# Side-chain swaps in a minibinder against a B30.2/SPRY domain

The target, a B30.2/SPRY domain-containing protein from Sauria: MLSCTLALSAFTNSAVLCQLNVTLDPDTAHPELVLSEDRKSVREGDTHTRQHLPDNPERFDSDLCVLGCEGFTSGRHCWEVEVGGGESWAVGAARESVGRKGRISRSPEGGIWAVQCWWGGQFRALTDPEAPLPLPRIPSRIRVCLDCDRGQVTFIDAGDETSIFTFPPGPIPGERIRPWLWVGSGAQLILCP

The starting design, a 63-residue minibinder: MKLLEEYGDYEGKNGKFKFLWFEEDGRQYLMVKFDDGRAFTYEVENRYEFEKLAEIFYKLLKQ

Predicted structure:
Amino acid sequence: MLSCTLALSAFTNSAVLCQLNVTLDPDTAHPELVLSEDRKSVREGDTHTRQHLPDNPERFDSDLCVLGCEGFTSGRHCWEVEVGGGESWAVGAARESVGRKGRISRSPEGGIWAVQCWWGGQFRALTDPEAPLPLPRIPSRIRVCLDCDRGQVTFIDAGDETSIFTFPPGPIPGERIRPWLWVGSGAQLILCP
Amino acid sequence: MKLLEEYGDYEGKNGKFKFLWFEEDGRQYLMVKFDDGRAFTYEVENRYEFEKLAEIFYKLLKQ
């Protein structure tokens, strides 16, 4: 079931944003990652847990990624991700055909639209080349808004409703686009209801 | 030698430093490079190892 939440900006009588109840797809998760039982959170695991996962075709085997179960081909959709801990992570959207095996290109050319935090407060949009985002503080909750019809992905700080970054409109292929999370050392990401 | 990713520059106690993730002869490496020309290179198998090792160096050098 899909649910939509009306969100209003203090500066405008603003856009209606569709908030989805998104879950994570364990069949796509890198072996080092641990998903919660309700499929809402992902964190770095220890080496003992990675030995039990199959090497199926849809599983990322090099990049510390996982996809959301839901995928979209049309319309406007959004979901929220909370940073539960850590300084190395990325949040965004990926096309269904994104590479799973070997190192992937984390850019629109590689089928990924995302923002990244890395050690030292380095926050950037994963454009090509990557673009630094000089924010006064790192967001703790990010809303990812996908407009399949415009070919546009927008990132919003859900704590204060300010815009973080918007990828230029462009052709998103007619293929399915899914939530995408990347989790580095010591990090935890949580999909919000 | 193919550069994969670069992070920095960072201001550390003993000068600026950066991290390079690169590939050479089918092997991947972390390089810690300082503004005085010193560089230290370590082989890594994947992004996870790169991240773990880079975290150690970041904390050591940043103080």

The target's site combined aromatic residues (W118, W119 and W182), basic ones (R103, R106 and R124) and acidic ones (E44 and D63), with polar groups such as S88, Q122 and S185 among them. The binder met this surface with helix 1, its first two strands and the loop between those strands. All structures and effects described here came from computational prediction, and none was confirmed by experiment.

## Helix 1 and strand 1 among the tryptophans and charges

The first variant, E51D, ranked higher than the starting design. In the binder's helix 1, E51 had hydrogen-bonded to the target's S88 and W118 while lying against W118 and W182. Aspartate, one carbon shorter, gave up that packing but kept the hydrogen bonds and added others to W119 and the backbone of S185. The shorter reach probably placed the carboxylate better among these partners. Although the binder's K59 lost touch with W119, this variant became the running best.

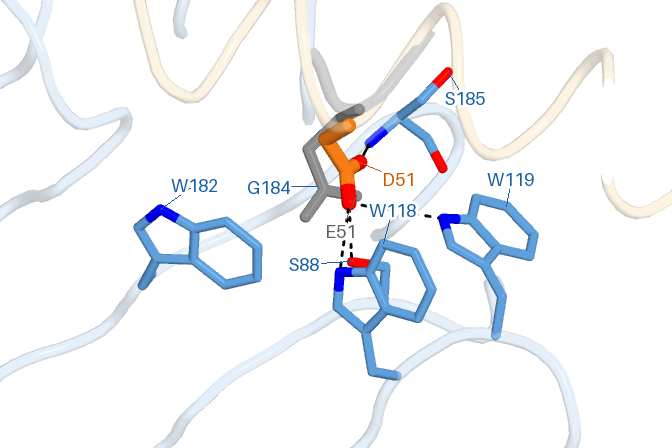
E51D near the target's S88, W118, W119 and S185, with the old side chain in gray, the new one in orange and target residues in blue. In every panel, a dashed line is a polar contact in that particular model; the description keeps to bonds found in a majority of the models.

The same shortening in strand 1, E5D, was predicted to bind worse. The binder's E5 had formed a salt bridge with the target's R106, and aspartate kept it while adding one to R124. Elsewhere, however, the binder lost the bridge from R47 to the target's D63, the contact of F50 with W118 and the hydrogen bond from D51 to S88. The local gain seemed to come at the expense of the helix's fit, and E5 stayed.

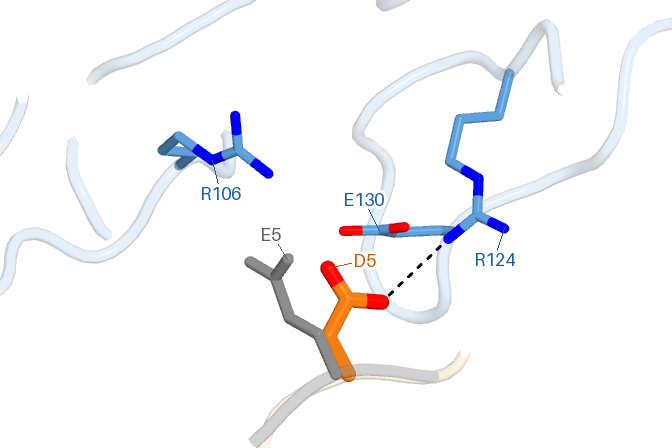
E5D with the target's R106, R124 and E130.

K52E was strongly disfavored by the calculation. The binder's K52, in helix 1, had paired with the target's E44, and with glutamate there the complex could no longer be modelled reliably. Setting one negative charge opposite another was the likely cause. Lysine was retained.

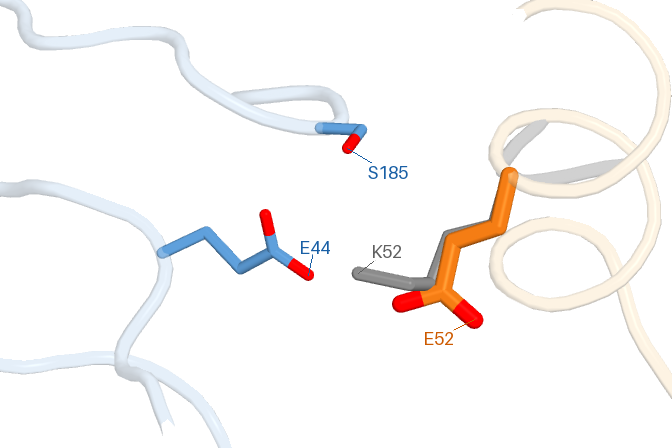
K52E laid onto the earlier design's pose, beside the target's E44 and S185.

The predicted effect of D51G was sharply negative. Glycine removed the carboxylate that had linked the binder's helix to the target's S88, W118, W119 and S185, and no dependable pose emerged. Glycine also tends to destabilize helices, so both the interface and the fold may have suffered. The running best kept D51.

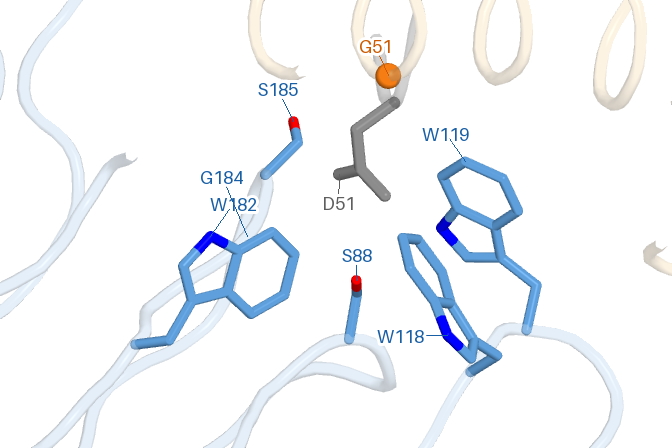
D51G with the target's S88, W118, W119, W182 and S185.

E55K was predicted to bind better and was carried forward. One helical turn beyond D51, the binder's E55 had rested on the target's W119 and hydrogen-bonded to S185. Lysine kept only the W119 contact, but D51 gained packing and a backbone hydrogen bond with that tryptophan, and the binder's Y7 settled against the target's Q116. A long, positive side chain can suit an aromatic ring, and it may also have eased repulsion with D51. The binder's K52 lost its salt bridge to E44 here, which suggested that K52E had done more than remove a bridge.

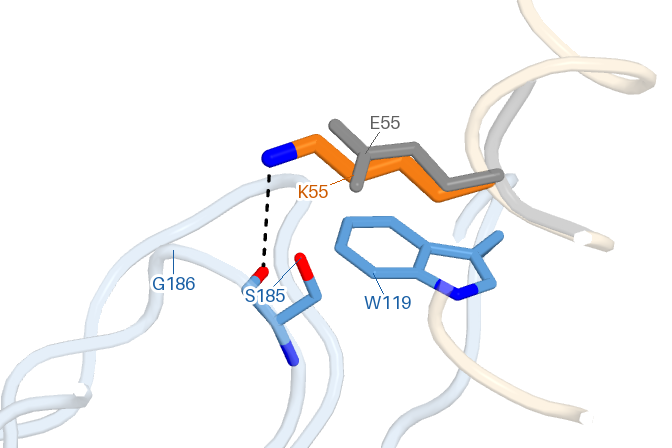
E55K with the target's W119, S185 and G186.

## The first loop and the arginine-rich side of the site

G8A ranked higher and became the new running best, now carrying G8A/E51D/E55K. In the loop after the binder's strand 1, glycine and alanine made the same backbone hydrogen bond to the target's Q122, so the contacts did not explain the gain. Alanine allows fewer backbone conformations and may have steadied the loop.

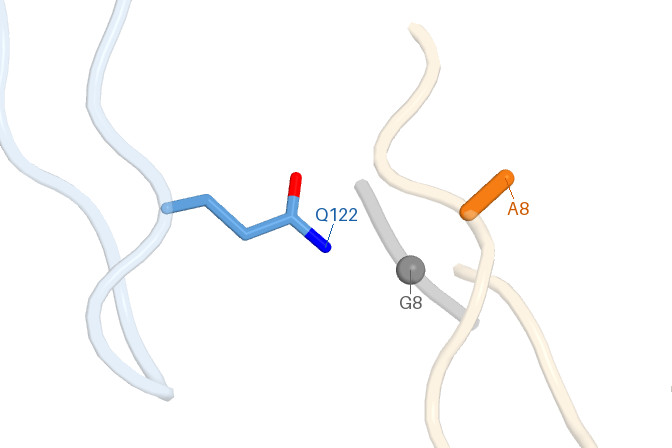
G8A beside the target's Q122.

E5V was predicted to be very harmful and was dropped. Valine could not replace the salt bridge from the binder's E5 to the target's R106, and it only grazed R124 and E130. The binder's R47 also lost its interactions with the target's D63, I104 and R106. Taken with E5D, this suggested that both the charge and the length of glutamate mattered, perhaps because it offset the target's R106 where another arginine, the binder's R47, came close.

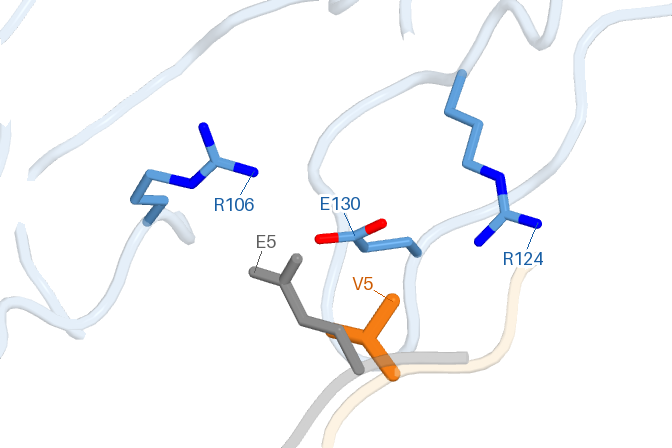
E5V with the target's R106, R124 and E130.

R47S ranked far lower. From helix 1, the binder's R47 had formed a salt bridge with the target's D63, hydrogen-bonded to the backbone of I104 and lain along R106 and W182. Serine reached only D63, with a hydrogen bond in place of the bridge, and the binder's E23 lost its pairing with the target's R103. Relief from the like charge of R106 apparently could not repay these losses, so arginine remained.

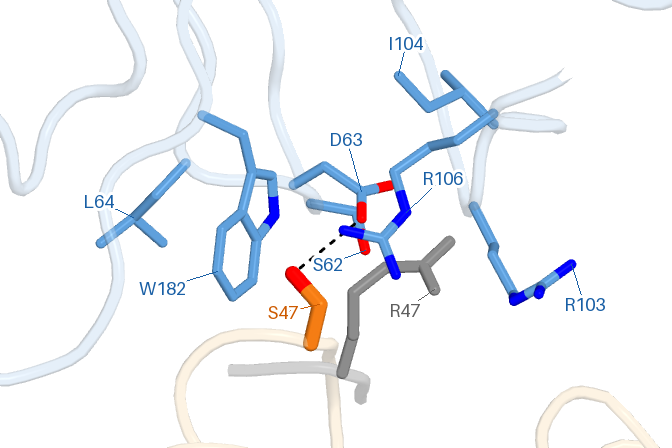
R47S with the target's D63, I104, R106 and W182.

## The middle of helix 1

The calculation heavily disfavored D51F, and it was set aside. The binder's D51 had sat among the target's tryptophans, where an aromatic ring might seem at home, yet phenylalanine yielded no trustworthy model of the complex. Its ring is bulky and cannot reproduce the carboxylate's hydrogen bonds. Together with the glutamate and glycine results, this pointed to a preference for a compact hydrogen-bond acceptor.

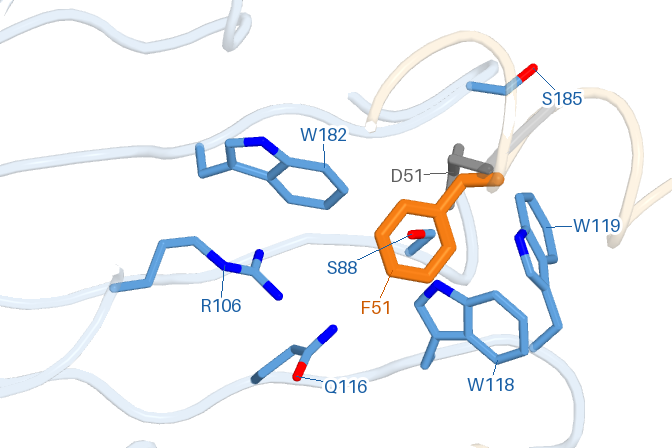
D51F laid onto the earlier design's pose, among the target's S88, W118, W119, W182 and S185.

F50A was predicted to bind much worse, and F50 was kept. The binder's phenylalanine had leaned against the target's W118, whereas alanine made no lasting contact. Hydrogen bonds from the binder's E6 backbone to R124 and from Y7 to Q116 also disappeared. The ring may therefore have both covered W118 and helped position strand 1.

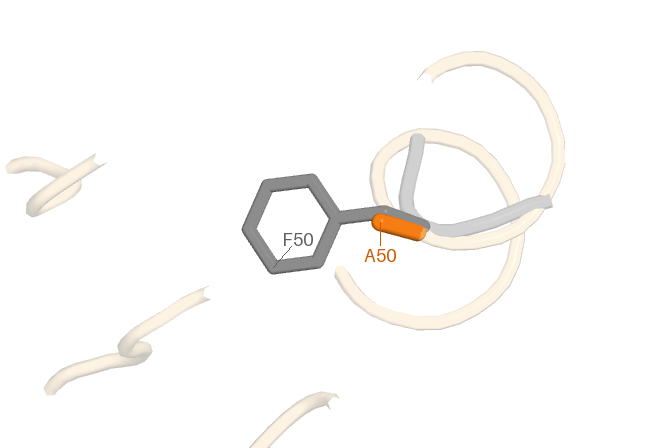
F50A, with the old binder laid onto the new pose and no target residue close enough to be drawn.

## Strands 3 and 4

Y42F was predicted to be harmless, ranking about level with the running best, which stayed unchanged. Neither tyrosine nor phenylalanine at this position in the binder's strand 4 consistently met the target. The swap kept the ring and removed only a hydroxyl, which the interface appeared not to need.

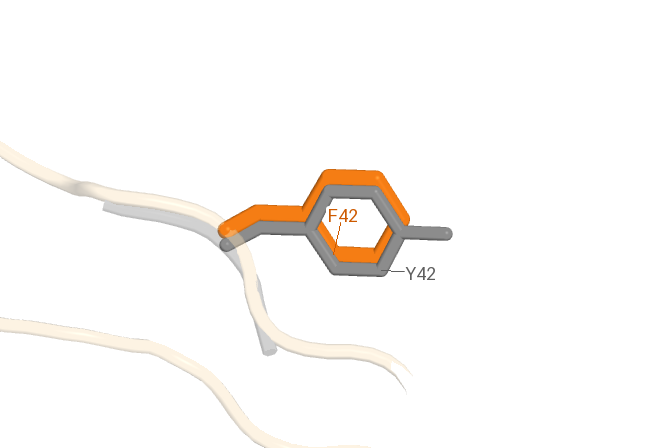
Y42F, with no target residue close enough to be drawn.

V32I made essentially no difference to the ranking and was not adopted. This residue in the binder's strand 3 had no persistent contact with the target before or after. Both side chains are branched, hydrophobic and well suited to strands, so the extra carbon was probably easy to accommodate.

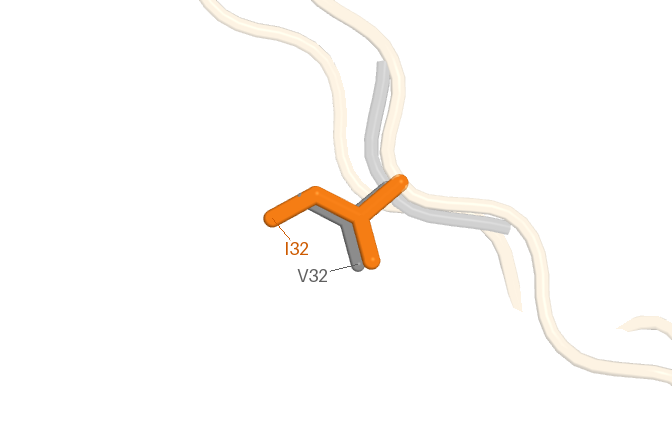
V32I, with no target residue near enough to be shown.

## Around the target's R103 and D63

The predicted effect of L4A was strongly negative, so leucine stayed. In the binder's strand 1, L4 had nestled against the target's R103, which alanine was too short to reach. The binder's R47 also lost its hydrogen bond to the backbone of the target's I104. Arginine has a sizeable nonpolar stem, and covering it may have helped hold this loop of the target against the binder.

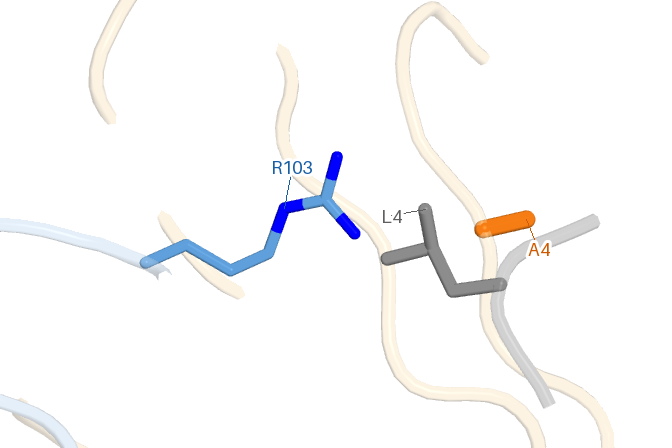
L4A beside the target's R103.

R47W ranked far below the running best and was discarded. Tryptophan lay against the target's W182 and G184, but lacked arginine's salt bridge to D63 and its hydrogen bond to I104. The binder's D51 lost contact with W182 as well. With both a small polar residue and a large aromatic one disfavored, position 47 seemed to need reach and positive charge together.

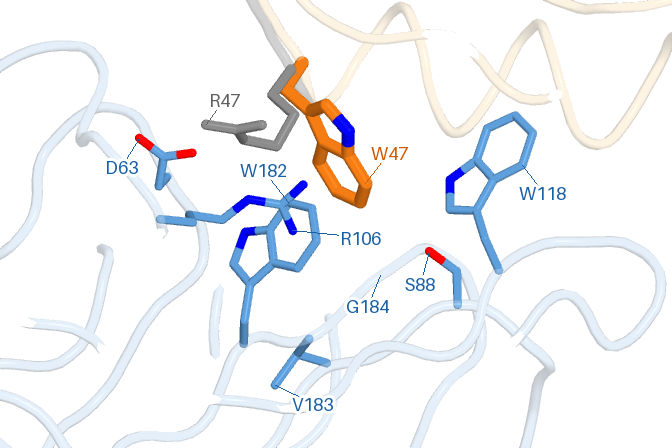
R47W with the target's D63, R106, W182 and G184.

N46Q was predicted to bind far worse and was not kept. The binder's N46, in the loop just before helix 1, had only brushed the target's S62, and glutamine similarly skimmed D61 and S62. Farther away, the binder's K52 regained its bridge to E44, while Y10 lost contact with W118 and E23 lost its bridge to R103. The local contacts did not account for so large a drop. Asparagine often caps the start of a helix, a job glutamine does poorly, which was one possible reason.

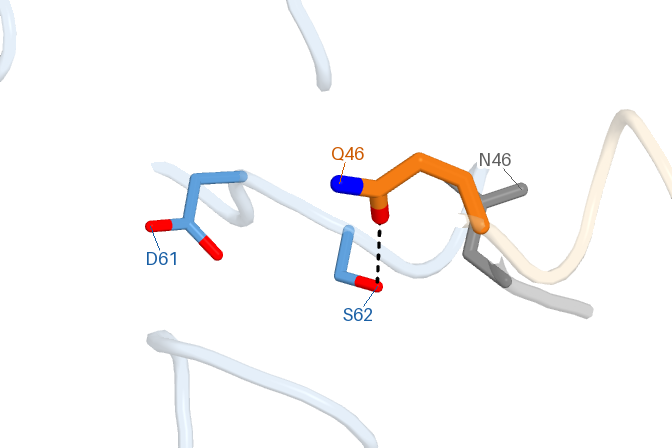
N46Q with the target's D61 and S62.

## The resulting complex

The best design overall was G8A/E51D/E55K. It ranked far higher than the start, and its interface was predicted with confidence.

Final sequence: MKLLEEYADYEGKNGKFKFLWFEEDGRQYLMVKFDDGRAFTYEVENRYEFDKLAKIFYKLLKQ

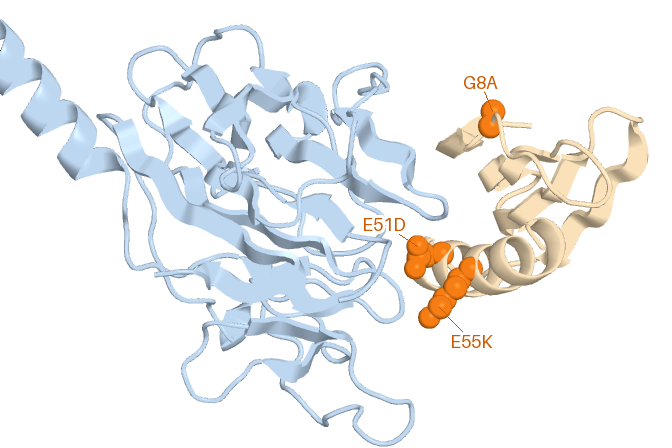
The whole final complex, with the target in pale blue, the binder in pale orange and the side chains that differ from the start as orange spheres.

## What the target wants from a binder

At the target's tryptophans, the predictions favored a short acidic side chain, the binder's D51, to hydrogen-bond with S88, W118, W119 and S185. Beside it they favored an aromatic F50 against W118 and lysine over glutamate at position 55 against W119. The binder's Y7, Y10, F19 and Y58 also lined these tryptophans, but their contributions were not tested.

On the charged side, the calculations preferred the binder's R47 for the target's D63 and I104, a full-length glutamate at position 5 for R106, and a hydrophobic L4 for R103. In the binder's loops they favored alanine over glycine at position 8 and asparagine over glutamine at position 46, possibly for backbone shape. Conservative swaps at positions 32 and 42 were tolerated.

The predictions argued against an acid at binder position 52 facing the target's E44, glycine or a bulky ring at 51, alanine at 4 or 50, and exchanging the long charged side chains at 5 and 47 for shorter or uncharged ones. A new salt bridge or ring contact was not enough to earn a higher rank when interactions elsewhere were lost.